# Residue swaps in a minibinder against a cyclic nucleotide-binding domain protein

The target was a cyclic nucleotide-binding domain-containing protein from Nitrospinota.

Target sequence: MKRLYFKPNTDVIKEGDLGDCAYIVEAGSLEVSKINNQNNKQVLGRLKENDIFGELGLIDGLPRSATVTALEDCTIKVLTKDSFNSLAKNRPEALMPIFKVLASRLRSTLKQVIGVPNHG

Starting binder sequence: MITDKEKQRIIAYFPKILFYLEKLGIDLDSEEVKEIRSAFDKLVKGKYSEEQLEKLLEAFSKNFY

Folding the sequences together gives this model.
């Protein structure tokens, strides 16, 4: 995988941009944000070592849904569509950690809906 | 408010995750897969309330980007 390096306050992806690769945090931490309906920055969360982001670009190819900004010096591995397809064909076990993270996030997402009391 | 476009994105995402979980040899009868399949079925059949859909979209946007 290709490695990229980002300084603090540098955007790795910007909301609205096109992109078809995902990224894996090798070192450092990042902030996820978007512009809300009131034209203000809304922080969605933070990313740290071993987190993946930009994965929707691999899956659906739609514009980036959020901005991801380095909070400190970051080392980021790039997972291109070609690299993903090559791993899926030739070394699918290498993708297991990534899909375990994504499945865990999907379960966490669903639990927020299923566990919500029907307060009316 | 949840738009049809936002729902379509989530509907497209579920089958792709299931496809890769199966391709990687994860047990299709595992509790993880059953939860994802159940949620997908409810979403497609419109069985979530408006409040549940809003929470789903909010949570999805915080976990996937």
């Amino acid at each position: 995988m290709k490695r990229l390096y980002f300084k603090p306050n540098t955007d790795v992806i910007k909301e609205g941009d096109l992109g078809d690769c995902a990224y894996i945090v090798e070192a450092g931490s990042l902030e996820v944000s978007k512009i809300n309906n009131q034209n203000n920055k809304q922080v969605l969360g933070r990313l740290k070592e071993n987190d993946i982001f930009g994965e929707l670009g691999l899956i659906d190819g739609l514009p980036r849904s959020a901005t991801v900004t380095a909070l400190e010096d970051c080392t980021i591995k790039v997972l291109t569509k070609d690299s993903f397809n090559s791993l899926a064909k030739n070394r699918p076990e290498a993708l297991m950690p990534i899909f375990k993270v994504l499945a865990s996030r999907l379960r966490s997402t669903l639990k927020q809906v299923i566990g919500v009391p029907n307060h009316g | 408010m949840i738009t049809d476009k936002e729902k379509q994105r989530i509907i497209a995402y579920f089958p792709k995750i299931l496809f890769y979980l199966e391709k990687l040899g994860i047990d299709l009868d595992s509790e993880e897969v059953k939860e994802i399949r159940s949620a997908f079925d409810k979403l497609v059949k419109g069985k979530y309330s408006e409040e549940q859909l809003e929470k789903l979209l909010e949570a999805f946007s915080k976990n996937f980007y």

All structures and binding outcomes here are computed predictions, and none was checked by experiment.

## 1. Y65V

Y65V, at the binder's C-terminus, scored about level with the starting design, which remained the incumbent. Valine still touched target V32, though not A66. Its backbone kept the hydrogen bonds to target G54 and E55 and added another to L56, suggesting that the main chain mattered more here than the ring.

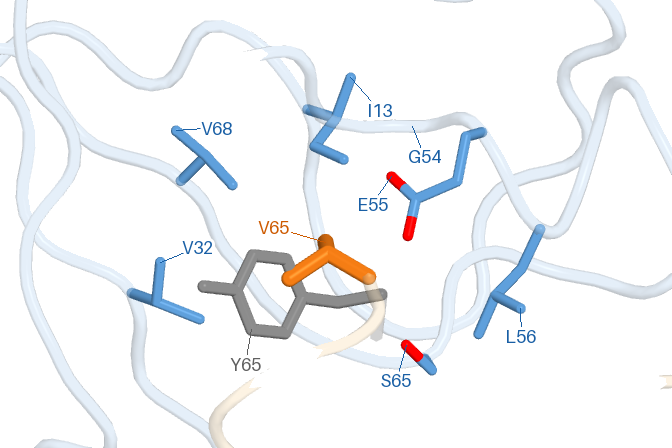
Binder Y65V near target V32, G54, E55 and L56, with the old side chain gray, the new one orange and target residues blue. Only one of the repeated predictions is pictured each time, with dashes for its possible hydrogen bonds; only those that persist from model to model count as bonds in the text.

## 2. Y13F

The helix 1 swap Y13F gave a predicted gain and was carried forward. Tyrosine had rested against target L56, I59 and L106, whereas phenylalanine met only L56 and I59. Shedding a polar hydroxyl may have suited these aliphatic neighbours, although the contacts alone did not explain the gain.

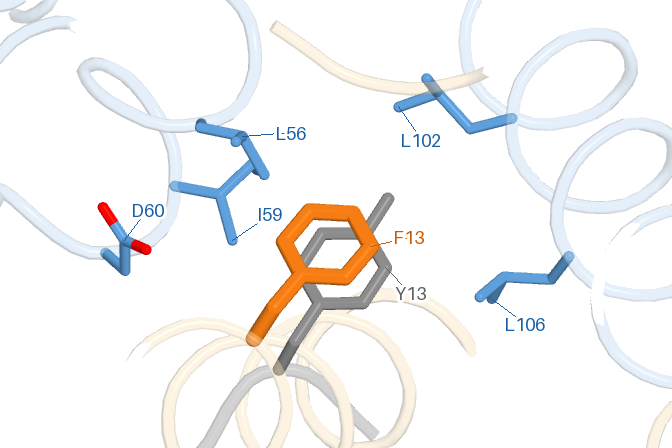
Binder Y13F with target L56, I59 and L106.

## 3. E32D

Predicted binding was essentially unchanged by E32D in helix 2, and the swap was not kept. Aspartate, although shorter, preserved both the packing and the salt bridge with target R107. Either acid apparently could reach this flexible arginine.

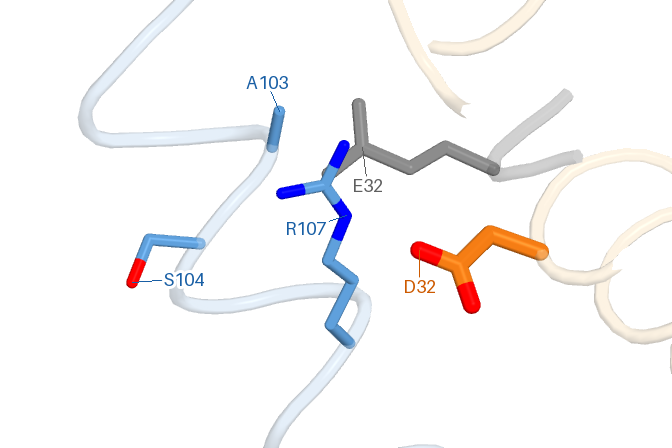
Binder E32D with target A103, S104 and R107.

## 4. K16N

K16N in helix 1 scored on a par with the incumbent, so lysine stayed. Both side chains lay against target I59, while binder E51 and Q52 picked up contacts with target V116 in the variant. A positive charge here seemed dispensable.

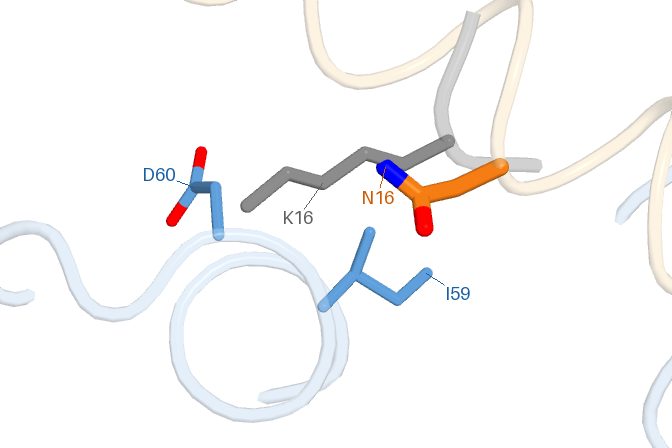
Binder K16N beside target I59 and D60.

## 5. F64A

F64A, in the binder's C-terminal loop, caused a large predicted loss and was discarded. Phenylalanine had nestled among target E55, L56, L102, R105 and L106, but the alanine variant could not be placed reliably on the target. A methyl group was probably too small to fill the space between the leucines and the carbon chains of the charged residues.

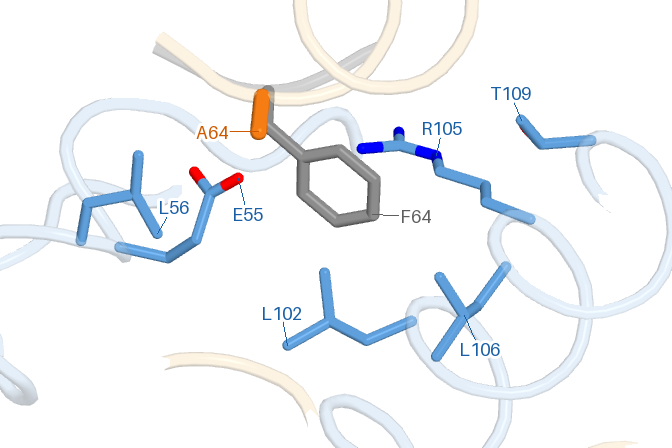
Binder F64A among target E55, L56, L102, R105 and L106.

## 6. F13W+Y20W+I26M

With F13W+Y20W+I26M, predicted binding was weaker, and the incumbent stood. In helix 1, W13 added target E55 to its contacts with L56 and I59, and W20 added target A88 to F84 and F99. In the following loop, M26 met target K100 where isoleucine had covered M96 and F99. Crowding at binder position 13 or lost nonpolar packing at 26 could have been responsible, but neither swap was tested alone.

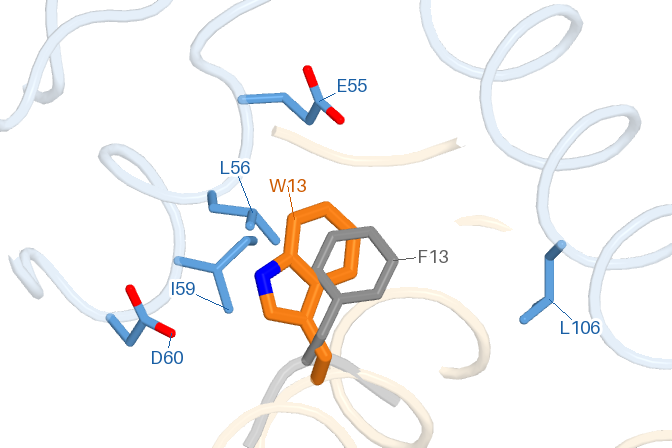
Binder F13W with target E55, L56 and I59.

## 7. R9K

The helix 1 swap R9K made little difference to predicted binding and was not adopted. Arginine had touched target L56 and L62 and formed a salt bridge with D60, while lysine retained only L62. Binder K16 now paired with target D60, which may have compensated.

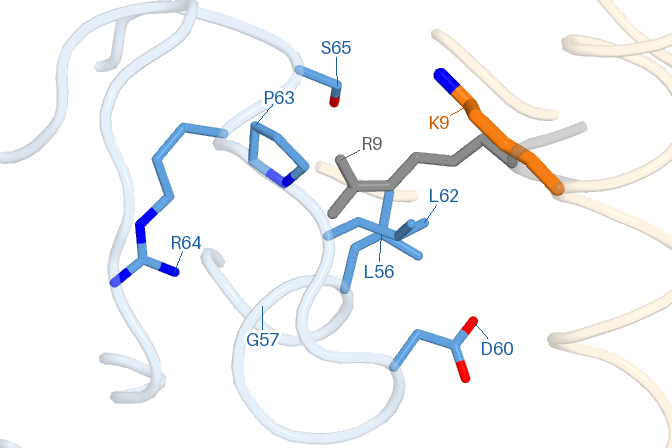
Binder R9K with target L56, D60 and L62.

## 8. F64R

F64R scored far below the incumbent and was dropped. The ring's packing around target L56, L102 and L106 gave way to a complex with no dependable arrangement. Arginine is large, but its charge was presumably unwelcome among leucines and beside target R105. Together with F64A, this suggested a need for nonpolar bulk.

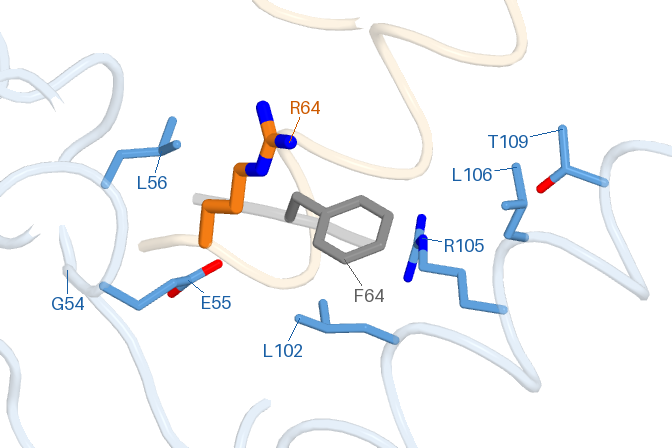
Binder F64R among target L56, L102, R105 and L106.

## 9. K55R

K55R in helix 3 was neutral for predicted binding and was left out. Lysine had only grazed target Q112 and V113, whereas arginine hydrogen-bonded to the Q112 backbone and leaned on V116. Binder E51 and Q52 also reached target V116. These added contacts near the target's C-terminal tail appeared to count for little.

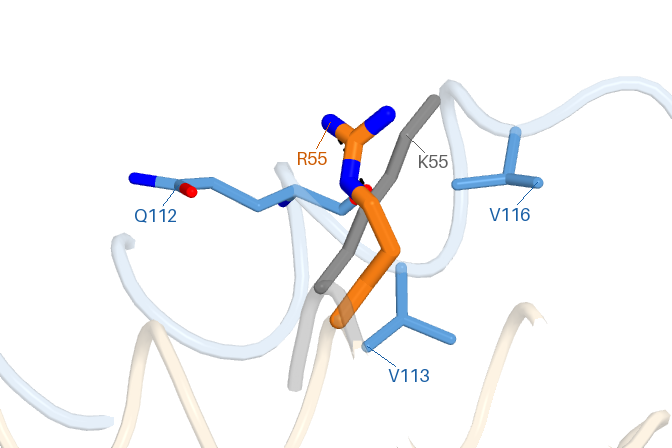
Binder K55R with target Q112, V113 and V116.

## 10. Y20W+Y65V

Y20W+Y65V scored above the incumbent and replaced it. The broader ring of W20 kept target F84 and F99 and extended to A88. V65 stayed against target V32 and added a backbone hydrogen bond with target L56, while binder helix 3 gained contacts with target V116 and N118.

Because Y65V alone had been neutral in the starting design, wider nonpolar coverage by tryptophan was a plausible source of the gain. Y20W was never isolated, however, and it had also been part of the lower-scoring variant 6.

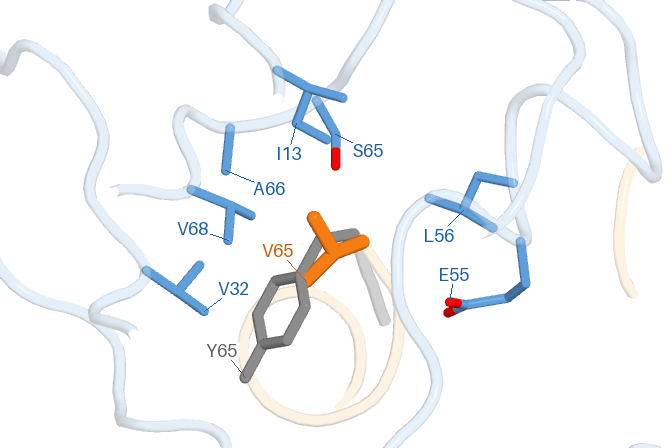
Binder Y65V with target V32, E55, L56 and A66.

## 11. R9Y+F13W+L21I

A large predicted loss followed R9Y+F13W+L21I, all in helix 1, and none was kept. Y9 still touched target L62 but lacked arginine's salt bridge to D60, hydrogen bond to the P63 backbone and contact with L56. W13 met target L56 and I59, as phenylalanine had. I21 retained target A103 but lost F99, and binder I17 lost target F99 and L102.

Both polar and nonpolar contacts had thus thinned along the helix. F13W had now appeared in two lower-scoring variants, though its own share remained unknown.

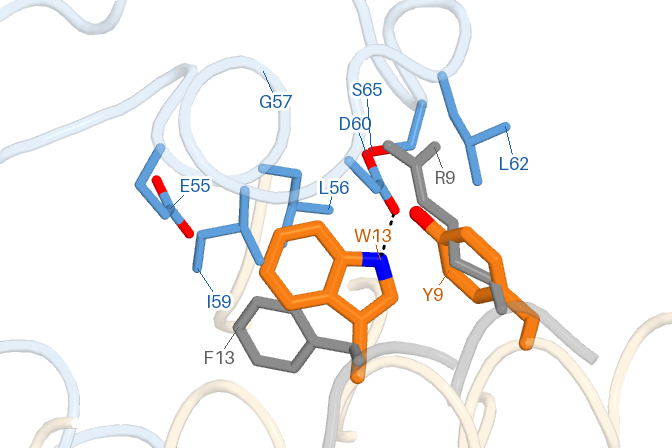
Binder R9Y+F13W with target L56, I59, D60 and L62.

## 12. F14D+L24R+F64V

Predicted binding was far weaker for F14D+L24R+F64V, which was set aside. In the incumbent's helix 1, F14 had covered target L106 and L110, and L24 had lain against target P92, L95 and F99. The variant yielded no trustworthy bound structure. Charges facing both nonpolar patches were probably costly, as was a smaller side chain in the F64 pocket, but these effects could not be separated.

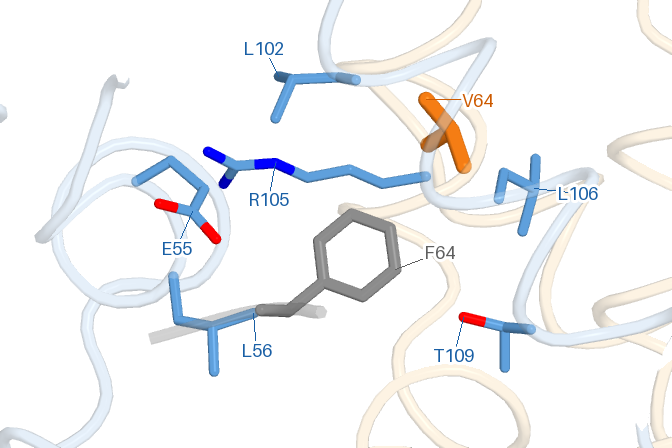
Binder F64V, with the variant overlaid on the earlier design's pose, near target L56, L102, R105 and L106.

## 13. F13Y+I26V+A39G

F13Y+I26V+A39G produced a predicted gain and became the incumbent. Y13 regained target L106. In the loop, V26 kept target M96 but gave up F99 and K100, and in helix 2, G39 only brushed target L110, against which alanine had packed.

Elsewhere, binder E32 formed a salt bridge with target K100 and binder I36 reached target R107, while binder R9 lost its hydrogen bond to target P63. The smaller side chains may have let helix 2 settle differently, although the contacts did not single out a cause.

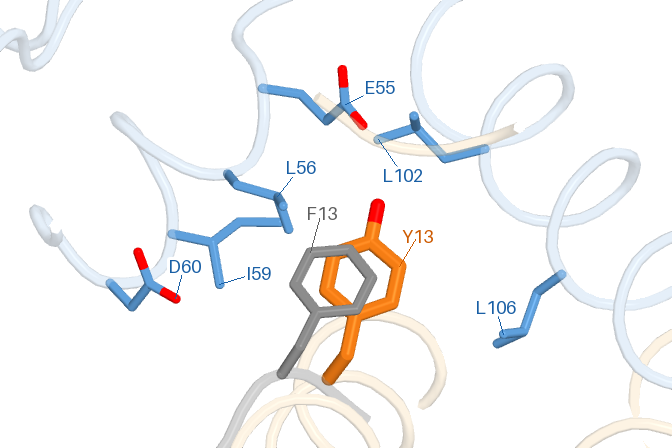
Binder F13Y with target L56, I59 and L106.

## 14. K16I+L21R+K55N

The variant K16I+L21R+K55N fell far below the incumbent and went no further. Binder K16 had touched target I59 and hydrogen-bonded to its backbone, L21 had sat on target F99 and A103, and K55 had met target Q112, V113 and V116. The new complex was too uncertain to assign contacts. Since positions 16 and 55 had tolerated other swaps, a charge facing nonpolar surface at 21 was the likeliest explanation, though an unproven one.

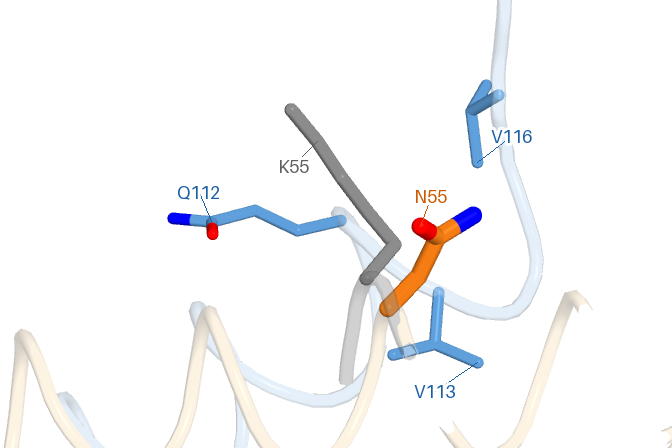
Binder K55N with target Q112, V113 and V116.

## 15. Y13F

Applied to the current incumbent, Y13F again made predicted binding stronger and was retained. F13 kept target L56 and I59 and released L106, which binder F60 now contacted. Binder R9 also recovered its hydrogen bond to the target P63 backbone. Phenylalanine had now outscored tyrosine in two backgrounds, implying that the gain in variant 13 came from I26V, A39G or both.

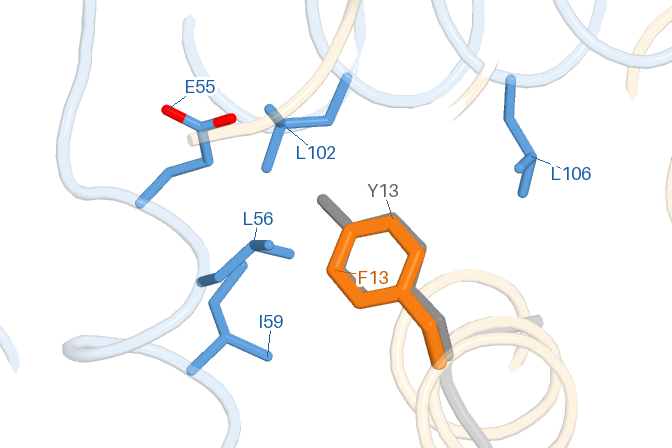
Binder Y13F with target L56, I59, L102 and L106.

## 16. E32I

E32I brought no clear predicted gain or loss, and glutamate stayed. Isoleucine kept the packing against target A103 and R107 but lost K100 and its salt bridge, while binder E35 gained packing against R107. Along with E32D, this suggested that neither exact length nor charge was critical at this position.

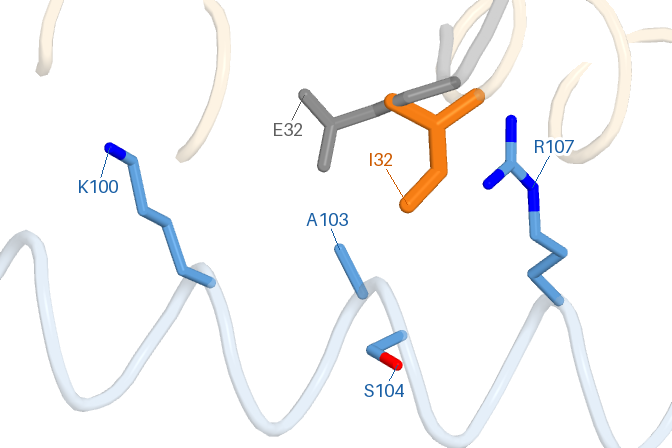
Binder E32I with target K100, A103 and R107.

## Final design and target preferences

Variant 15 was the best design, with far stronger predicted binding than the start and a confidently modelled interface. It carried Y13F+Y20W+I26V+A39G+Y65V.

Final binder sequence: MITDKEKQRIIAFFPKILFWLEKLGVDLDSEEVKEIRSGFDKLVKGKYSEEQLEKLLEAFSKNFV

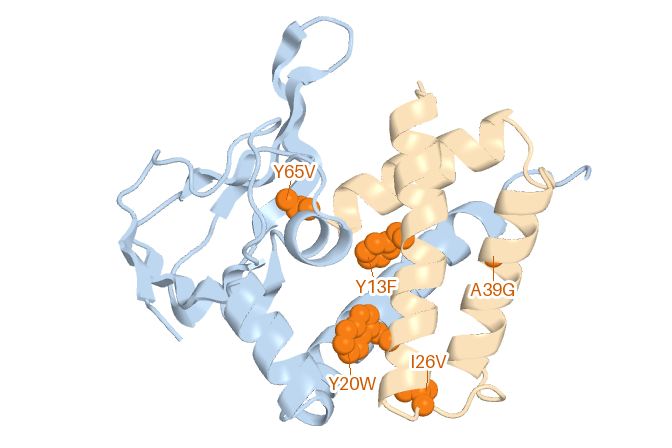
The final complex, with the target pale blue, the binder pale orange and side chains that differ from the start as orange spheres.

The predictions favored broad nonpolar coverage of target L56, I59 and the helical surface from L95 to L110. The clearest requirement was a large hydrophobic side chain at binder position 64, met by phenylalanine. Along helix 1, phenylalanine was preferred to tyrosine at 13. On less direct evidence, the predictions also favored binder F14 against target L106 and L110, and binder I17, W20, L21 and L24 around target F99. Small residues at binder positions 26 and 39 were favored as a pair.

Polar contacts allowed more latitude. The backbone of binder position 65 bonded to target G54 and E55 with either side chain tried, and target D60 could pair with a basic residue at binder position 9 or 16. Single swaps at binder positions 16, 32 and 55 changed little. The predictions argued against shrinking or charging binder F64 and, from combined swaps only, against charges at 14, 21 or 24, tryptophan at 13, tyrosine at 9 and isoleucine at 21.